Engineer: The target is a phage tail assembly chaperone-like domain-containing protein from Pseudomonas.

Target sequence: MSVEMKYYKRPDGIGLPFAFHADGSQDAFILPGLVLMTDAEVQEHIERVTAPQALPADSERQWRDAELAALIWLRDRHRDQLEIGVATTLTAEQFSELLVFMQALRDWPQSEAFPDSAQRPVAPPWIADQSQ

Starting minibinder: SEDFFFRFPFFRHPAYRELAEENPDVREFFENFFEQYKNHSDPEELKEVFESTMAANMPKAFEKLKAKLRAQ

The two are predicted to dock like this:
């Protein structure tokens, strides 16, 4: 396709842009209220639609890695508290649940359910109450 | 709606429904295009606008659509 195109978008930016021949032959079909996209907007759009898309497995490994990284401070805090002999913030049962969940995350890519994001390992509910 | 395949003459070719059944993003694109243009009535030029817009947003899906059209 060597036909030069011009692109129009909804003013609210919702939805995909429309493409028309730049020579004006299709201007009767430019819906009222659409706005011409700038060259920068067109380039960004082209880059987005031609970029390689992440496979579900890659997305799930990325999610898994981020979840593990977010939990390391909880494990480290409990171990540090035990080492220096102060009261632990997590109970021993909570710490066991944390370690089980971290292992489930490490094993996620080998699960039969992988990479179905609806079947991800589920965090213990008390983790949401924790903040750095 | 599912009935939109019959509202535009060019959407009546079975390749469009077949591709939309295979790919939910394609179905959404077809539905959104229909909703924007359902009150326009120049089928020949509207088909060209649809093709240019689909090629610009879903180039791989558009190539698959063209392959299905050639196969029928």
């Amino acid at each position: 396709m060597s036909v030069e195109m011009k692109y129009y978008k909804r003013p609210d930016g919702i939805g995909l842009p429309f493409a028309f021949h730049a020579d004006g032959s299709q201007d009767a079909f430019i819906l009222p209220g659409l706005v011409l996209m700038t060259d920068a907007e067109v380039q960004e759009h082209i880059e987005r639609v031609t970029a390689p898309q992440a496979l579900p497995a890659d997305s799930e490994r990325q999610w898994r890695d981020a979840e593990l990284a977010a939990l390391i401070w909880l494990r480290d805090r409990h171990r540090d508290q035990l080492e220096i002999g102060v009261a632990t913030t997590l109970t021993a049962e909570q710490f066991s649940e944390l370690l089980v969940f971290m292992q489930a995350l490490r094993d996620w890519p080998q699960s039969e359910a992988f990479p179905d994001s609806a079947q991800r390992p589920v965090a213990p509910p008390w983790i949401a109450d924790q903040s750095q | 709606s599912e009935d939109f395949f019959f509202r535009f003459p060019f959407f009546r070719h079975p390749a469009y429904r077949e591709l939309a059944e295979e790919n939910p993003d394609v179905r959404e694109f077809f539905e959104n295009f229909f909703e924007q243009y359902k009150n326009h009535s120049d089928p020949e030029e509207l088909k060209e606008v649809f093709e240019s817009t689909m090629a610009a947003n879903m180039p791989k899906a558009f190539e698959k659509l063209k392959a299905k059209l050639r196969a029928q």

Analyst: All structures here are predicted, and every effect on binding is computed rather than measured.

Engineer: What do binder mutations His40Met, in a loop, and Glu45Arg, in helix 3, do?

Analyst: The variant ties with the starting design in silico, so neither is kept. Met40 gains contact with target Phe29, which Arg45 touches just as glutamate does, for no net benefit.

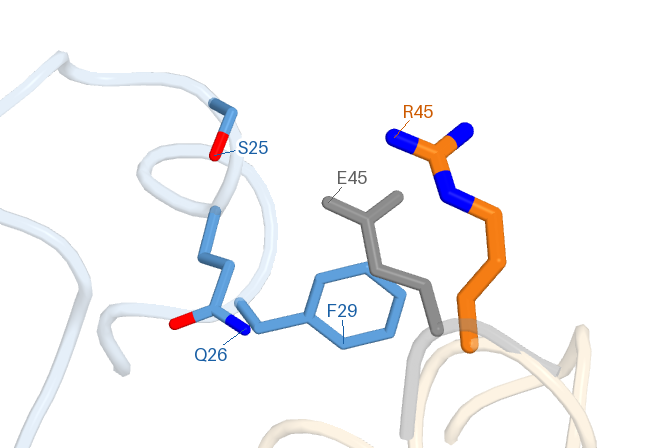
Glu45Arg near target Gln26 and Phe29, with the old side chain gray, the new one orange and target residues blue. In every panel, a dashed line is a polar contact in that particular model; only those that persist from model to model count as bonds in the text.

Engineer: What about Glu45Trp with Ser52Ile, both in helix 3?

Analyst: This pair badly underperforms the start in silico. Ser52 normally hydrogen-bonds to the backbone of target Ala19. Isoleucine cannot, and may crowd that strand, but the variant cannot be placed reliably enough to tell.

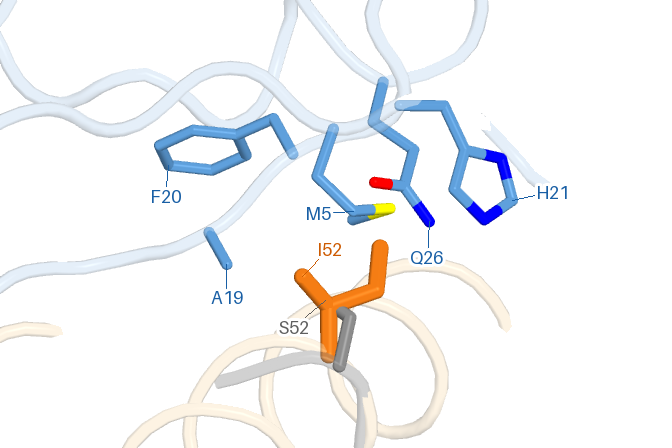
Ser52Ile laid onto the earlier pose, near target Met5, Ala19 and Phe20.

Engineer: And Glu45Lys with Lys60Arg, in helix 4?

Analyst: It outperforms the start in silico and becomes the current lead. Lys45 stays against target Phe29. Lys60 has no stable contact, whereas Arg60 hydrogen-bonds to target Ala51's backbone and rests on Gln53. Arginine's reach and extra donors may help, though either mutation could contribute.

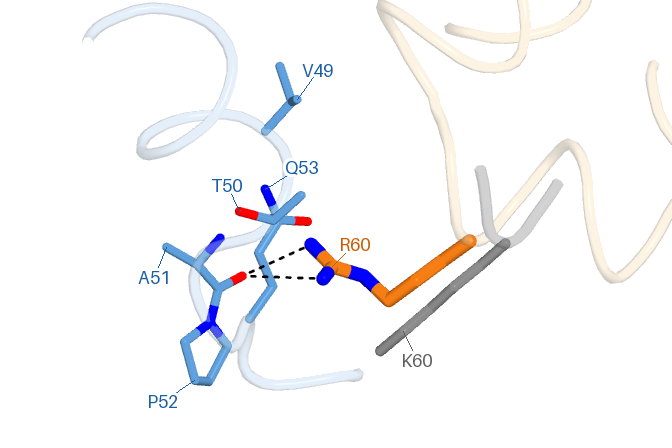
Lys60Arg beside target Ala51 and Gln53.

Engineer: How do Thr53Trp and Asn57Gln fare in helix 3?

Analyst: They underperform the current lead in silico. Trp53 reaches target Phe20 and Leu31 but forfeits threonine's hydrogen bond to the Ala19 backbone. Gln57 keeps asparagine's bond to target Pro17's backbone and loses the one to His45. The binder shifts, pulling its Gln36 and Tyr37 off target Phe18.

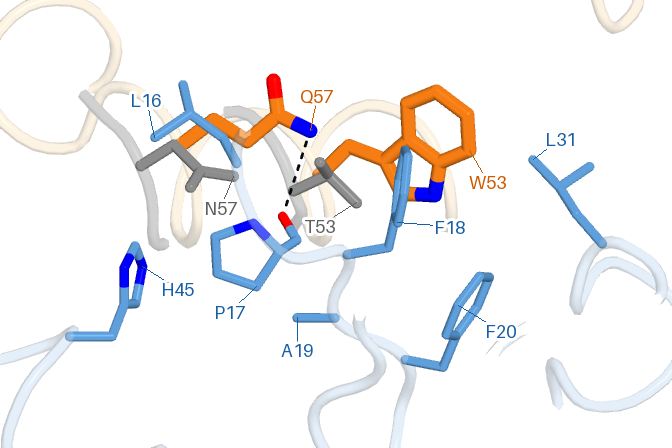
Thr53Trp and Asn57Gln near target Pro17, Phe18, Ala19 and His45.

Engineer: What happens with Glu28Ala, in helix 2, and Ser52Gly?

Analyst: The variant outperforms by a wide margin in silico, becoming the current lead. Position 28 has no lasting target contact either way. Gly52 gives up serine's hydrogen bond and only grazes target Met5 and Ala19, while binder Arg60 gains a bond to target Val49's backbone. Removing the side chain may let the helix settle better, but Ala28's share is unknown.

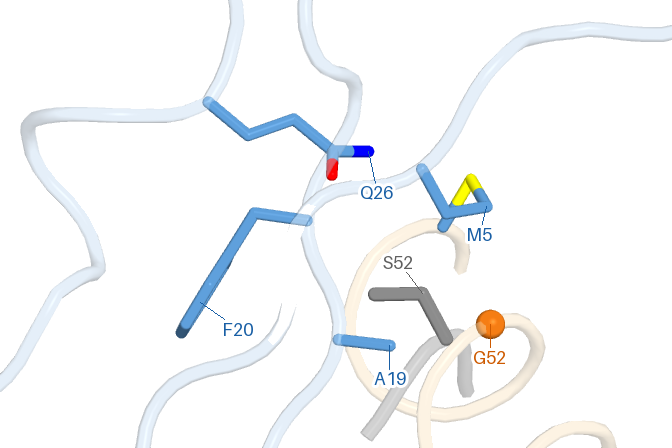
Ser52Gly facing target Met5 and Ala19.

Engineer: Does Gln36Phe, in helix 2, with Ala56Asn, in helix 3, change things?

Analyst: In silico it severely underperforms the current lead, with no dependable docking. In the lead, Gln36 touches target Leu31 and Ala56 touches Tyr7. A polar amide may suit the latter spot poorly, though the phenylalanine could also be responsible.

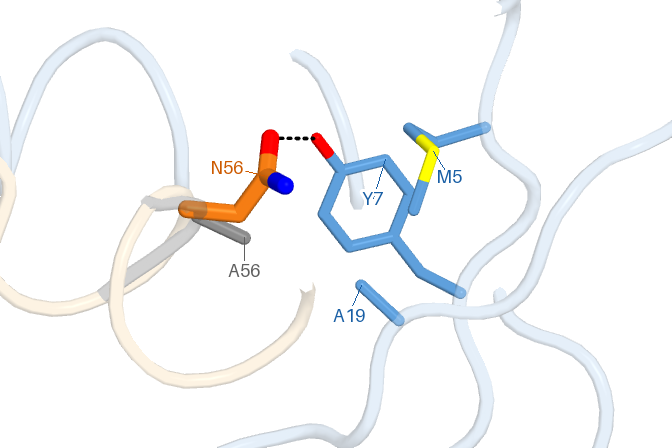
Ala56Asn near target Met5, Tyr7 and Ala19.

Engineer: What about Glu48Arg and Gly52Ala, along helix 3?

Analyst: Together they underperform heavily in silico. Position 48 only brushes target Gln26 with either charge, while Ala52 now presses on target Ala19. Even a methyl group may hold the helix away, although the charge reversal could matter too.

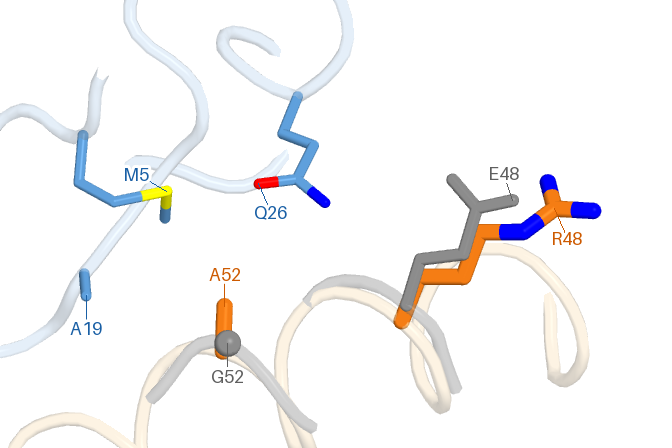
Gly52Ala and Glu48Arg near target Met5, Ala19 and Gln26.

Engineer: And Asp25Glu, in helix 2, with Lys45Ile?

Analyst: That variant underperforms the current lead in silico. Position 25 stays off the interface, and isoleucine meets target Phe29 as lysine does. The contacts leave the drop unexplained.

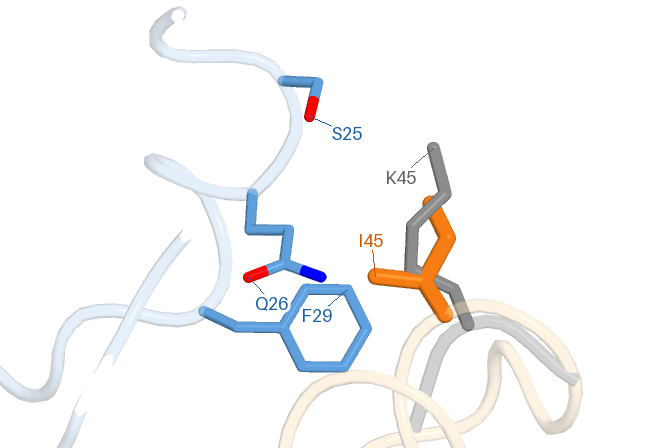
Lys45Ile beside target Gln26 and Phe29.

Engineer: How does helix 3 take Val49Leu and Gly52Tyr?

Analyst: The result greatly underperforms in silico, and its placement is uncertain. The lead's Val49 nestles among target Phe20, Gln26 and Phe29. Enlarging both it and the neighboring glycine plausibly overfills this face of the helix.

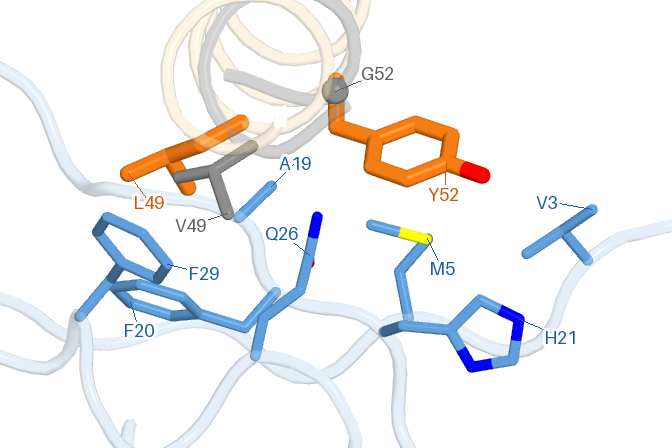
Val49Leu and Gly52Tyr near target Ala19, Phe20, Gln26 and Phe29.

Engineer: What of Thr53Leu with Pro59Leu, in helix 4?

Analyst: In silico, this underperforms by a large margin and yields no trustworthy complex. Leucine cannot make Thr53's side-chain hydrogen bond. Pro59 rests on target Val49, and its rigid ring may also shape the start of helix 4. Either loss could matter.

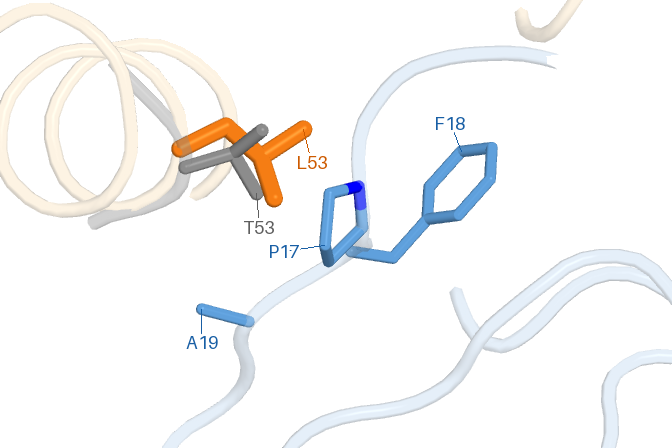
Thr53Leu beside target Pro17, Phe18 and Ala19.

Engineer: What comes of His40Phe and Asn57Trp?

Analyst: They sharply underperform the current lead in silico. Phe40 touches target Phe29, as histidine does in the lead. Trp57 spreads onto target Tyr7 and Ile46 but loses the hydrogen bond to His45. The binder moves, and its Ala56 parts from target Tyr7 and His45, suggesting that the added bulk displaces useful contacts.

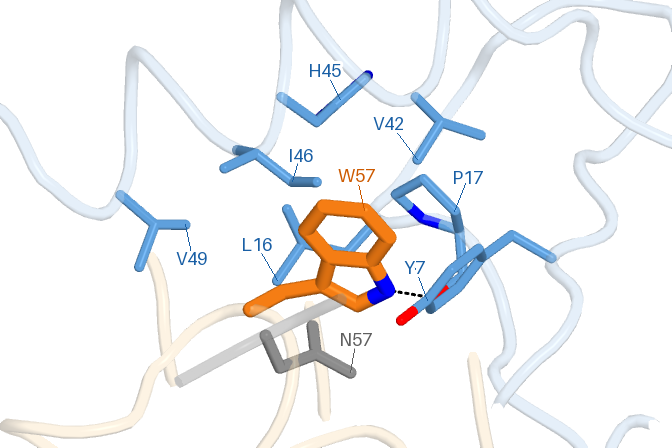
Asn57Trp among target Tyr7, Leu16, Pro17, His45 and Ile46.

Engineer: And Tyr37His, in helix 2, with Leu46Ile, in helix 3?

Analyst: The pair drastically underperforms in silico, with no reliable binding mode. The lead's Tyr37 covers target Phe18, Phe29 and Leu31 and hydrogen-bonds to Phe29's backbone, while Leu46 also leans on Phe29. A shorter ring and altered branching may spoil that hydrophobic fit.

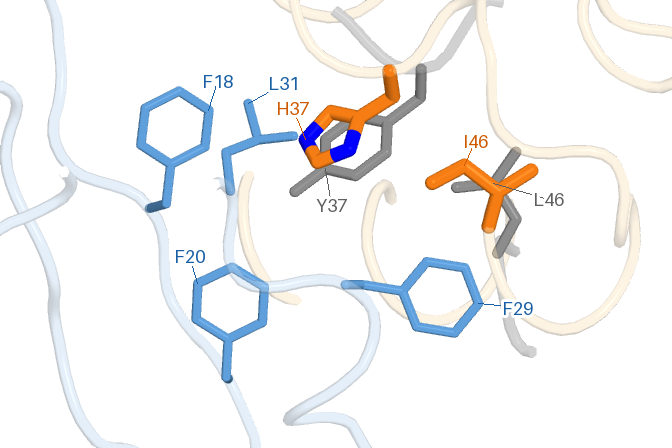
Tyr37His and Leu46Ile around target Phe18, Phe29 and Leu31.

Engineer: How about Asn57Met plus Pro59Ala?

Analyst: It underperforms the current lead markedly in silico, and the docking is unresolved. Methionine lacks the amide that links Asn57 to target Pro17 and His45, and alanine removes the ring resting on target Val49. Their separate costs are unknown.

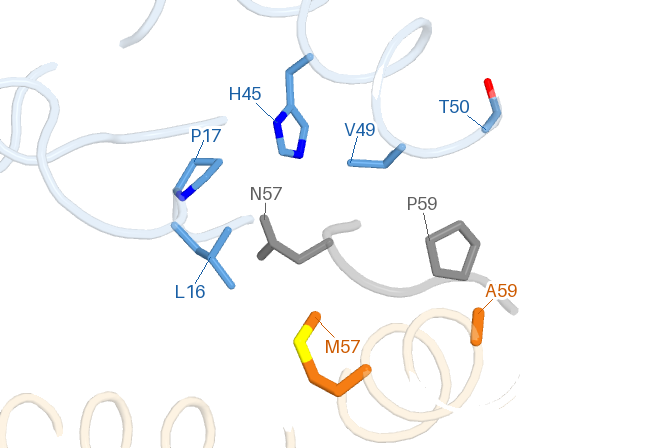
Asn57Met and Pro59Ala laid onto the earlier pose, near target Pro17, His45 and Val49.

Engineer: What do Glu48Asp and Thr53Phe do?

Analyst: They roughly match the current lead in silico and are not adopted. Asp48 still only skims target Gln26. Phe53 trades the hydrogen bond to target Ala19 for contact with Leu16 and Pro17, while binder Val49 leaves target Phe20. Gains and losses may cancel, so threonine's bond appears replaceable.

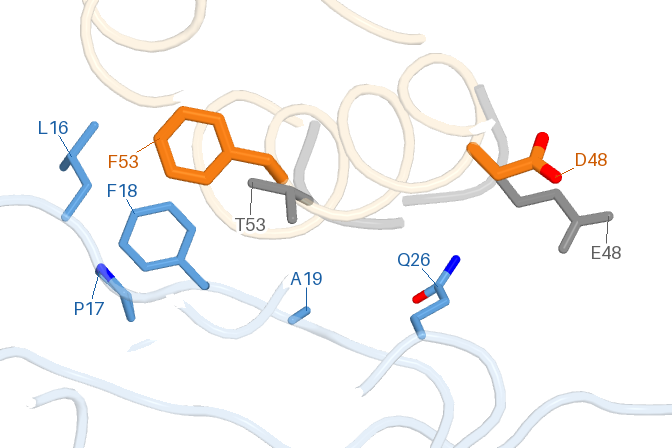
Thr53Phe and Glu48Asp near target Leu16, Pro17, Phe18 and Gln26.

Engineer: And Gln36Arg with Arg60Lys?

Analyst: In silico this variant underperforms. Arg36 adds contact with target Phe18 but brings positive charge near target Arg10, and the binder shifts. Lys60 loses arginine's bonds to the backbone of target Val49 and Ala51. Both repulsion and lost anchoring are plausible causes.

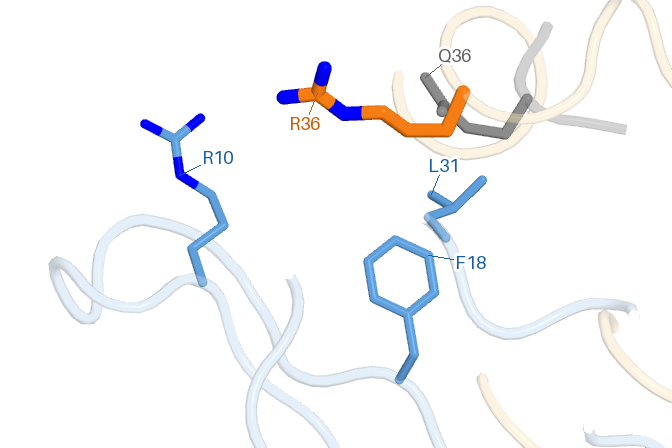
Gln36Arg near target Arg10, Phe18 and Leu31.

Engineer: What about Ala56Leu with Met58Phe, in the loop after helix 3?

Analyst: This combination outperforms in silico and becomes the current lead. Leu56 keeps alanine's contact with target Tyr7 and its backbone bond to His45, and also reaches Pro17, Phe18 and Ala19. Phe58 lies against target Leu16, where methionine makes no steady contact. The added nonpolar packing probably outweighs binder Arg60's lost contacts with target Val49 and Gln53.

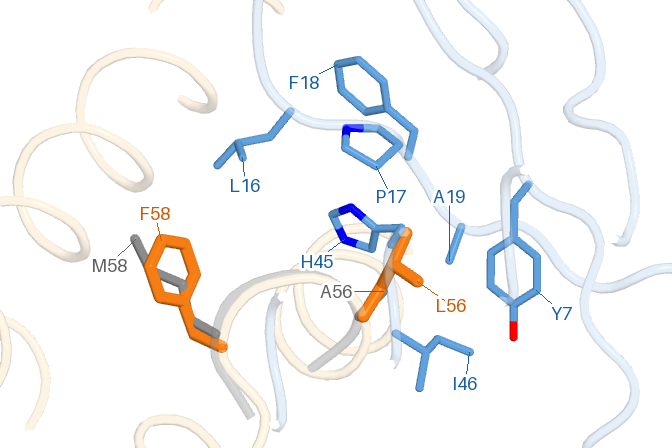
Ala56Leu and Met58Phe near target Tyr7, Leu16, Pro17, Phe18 and His45.

Engineer: And Asn23Asp, in a loop, with Gln36Asn?

Analyst: The variant is level with the current lead in silico, so the lead stays. Position 23 remains off the interface. The shorter Asn36 keeps target Leu31 and loses Phe18, apparently at little cost.

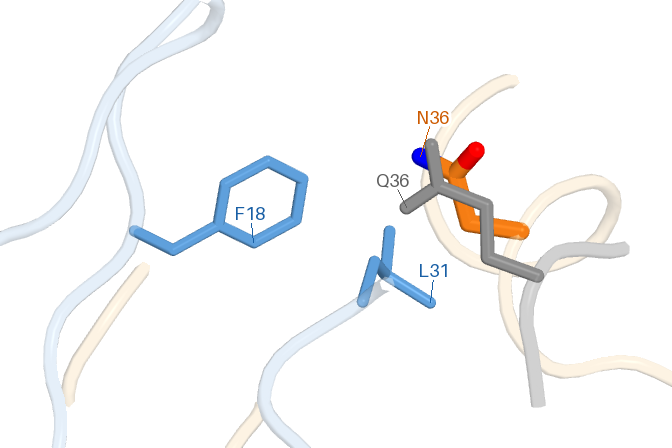
Gln36Asn beside target Phe18 and Leu31.

Engineer: Which design is best overall?

Analyst: The one carrying Glu28Ala, Glu45Lys, Ser52Gly, Ala56Leu, Met58Phe and Lys60Arg. It far outperforms the start in silico, with a confidently predicted interface.

Final sequence: SEDFFFRFPFFRHPAYRELAEENPDVRAFFENFFEQYKNHSDPEKLKEVFEGTMALNFPRAFEKLKAKLRAQ

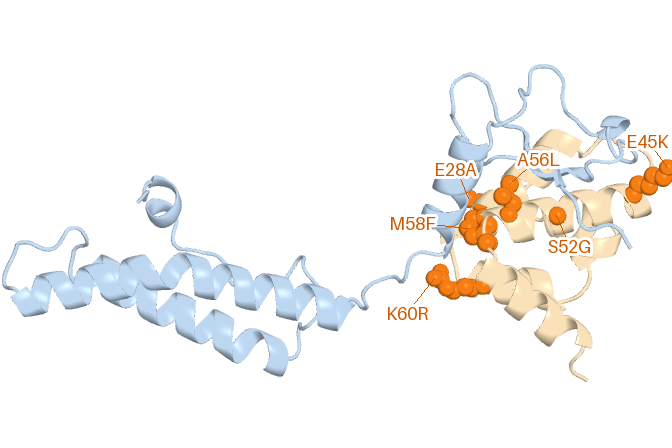
The final complex, with the target pale blue, the binder pale orange and side chains that differ from the start as orange spheres.

Engineer: What does this target want from a binder?

Analyst: The predictions favor hydrophobic coverage secured by hydrogen bonds, many to the target's backbone. Binder Tyr37, Leu46 and Val49, with His40 and Lys45 alongside, cover the patch formed by target Phe18, Phe20, Phe29 and Leu31. Nonpolar Leu56 and Phe58 extend the interface across target Tyr7, Leu16 and Pro17.

On the binder, they favor glycine at 52, threonine or possibly phenylalanine at 53, and asparagine at 57 to bridge target Pro17 and His45. Proline at 59 meets target Val49, and arginine at 60 bonds to the backbone of target Thr50 and Ala51.

The changes to avoid appear to be added bulk at binder position 52, positive charge at 36, and replacing Tyr37, Asn57 or Pro59. Because the mutations come in pairs, each of these preferences remains an inference.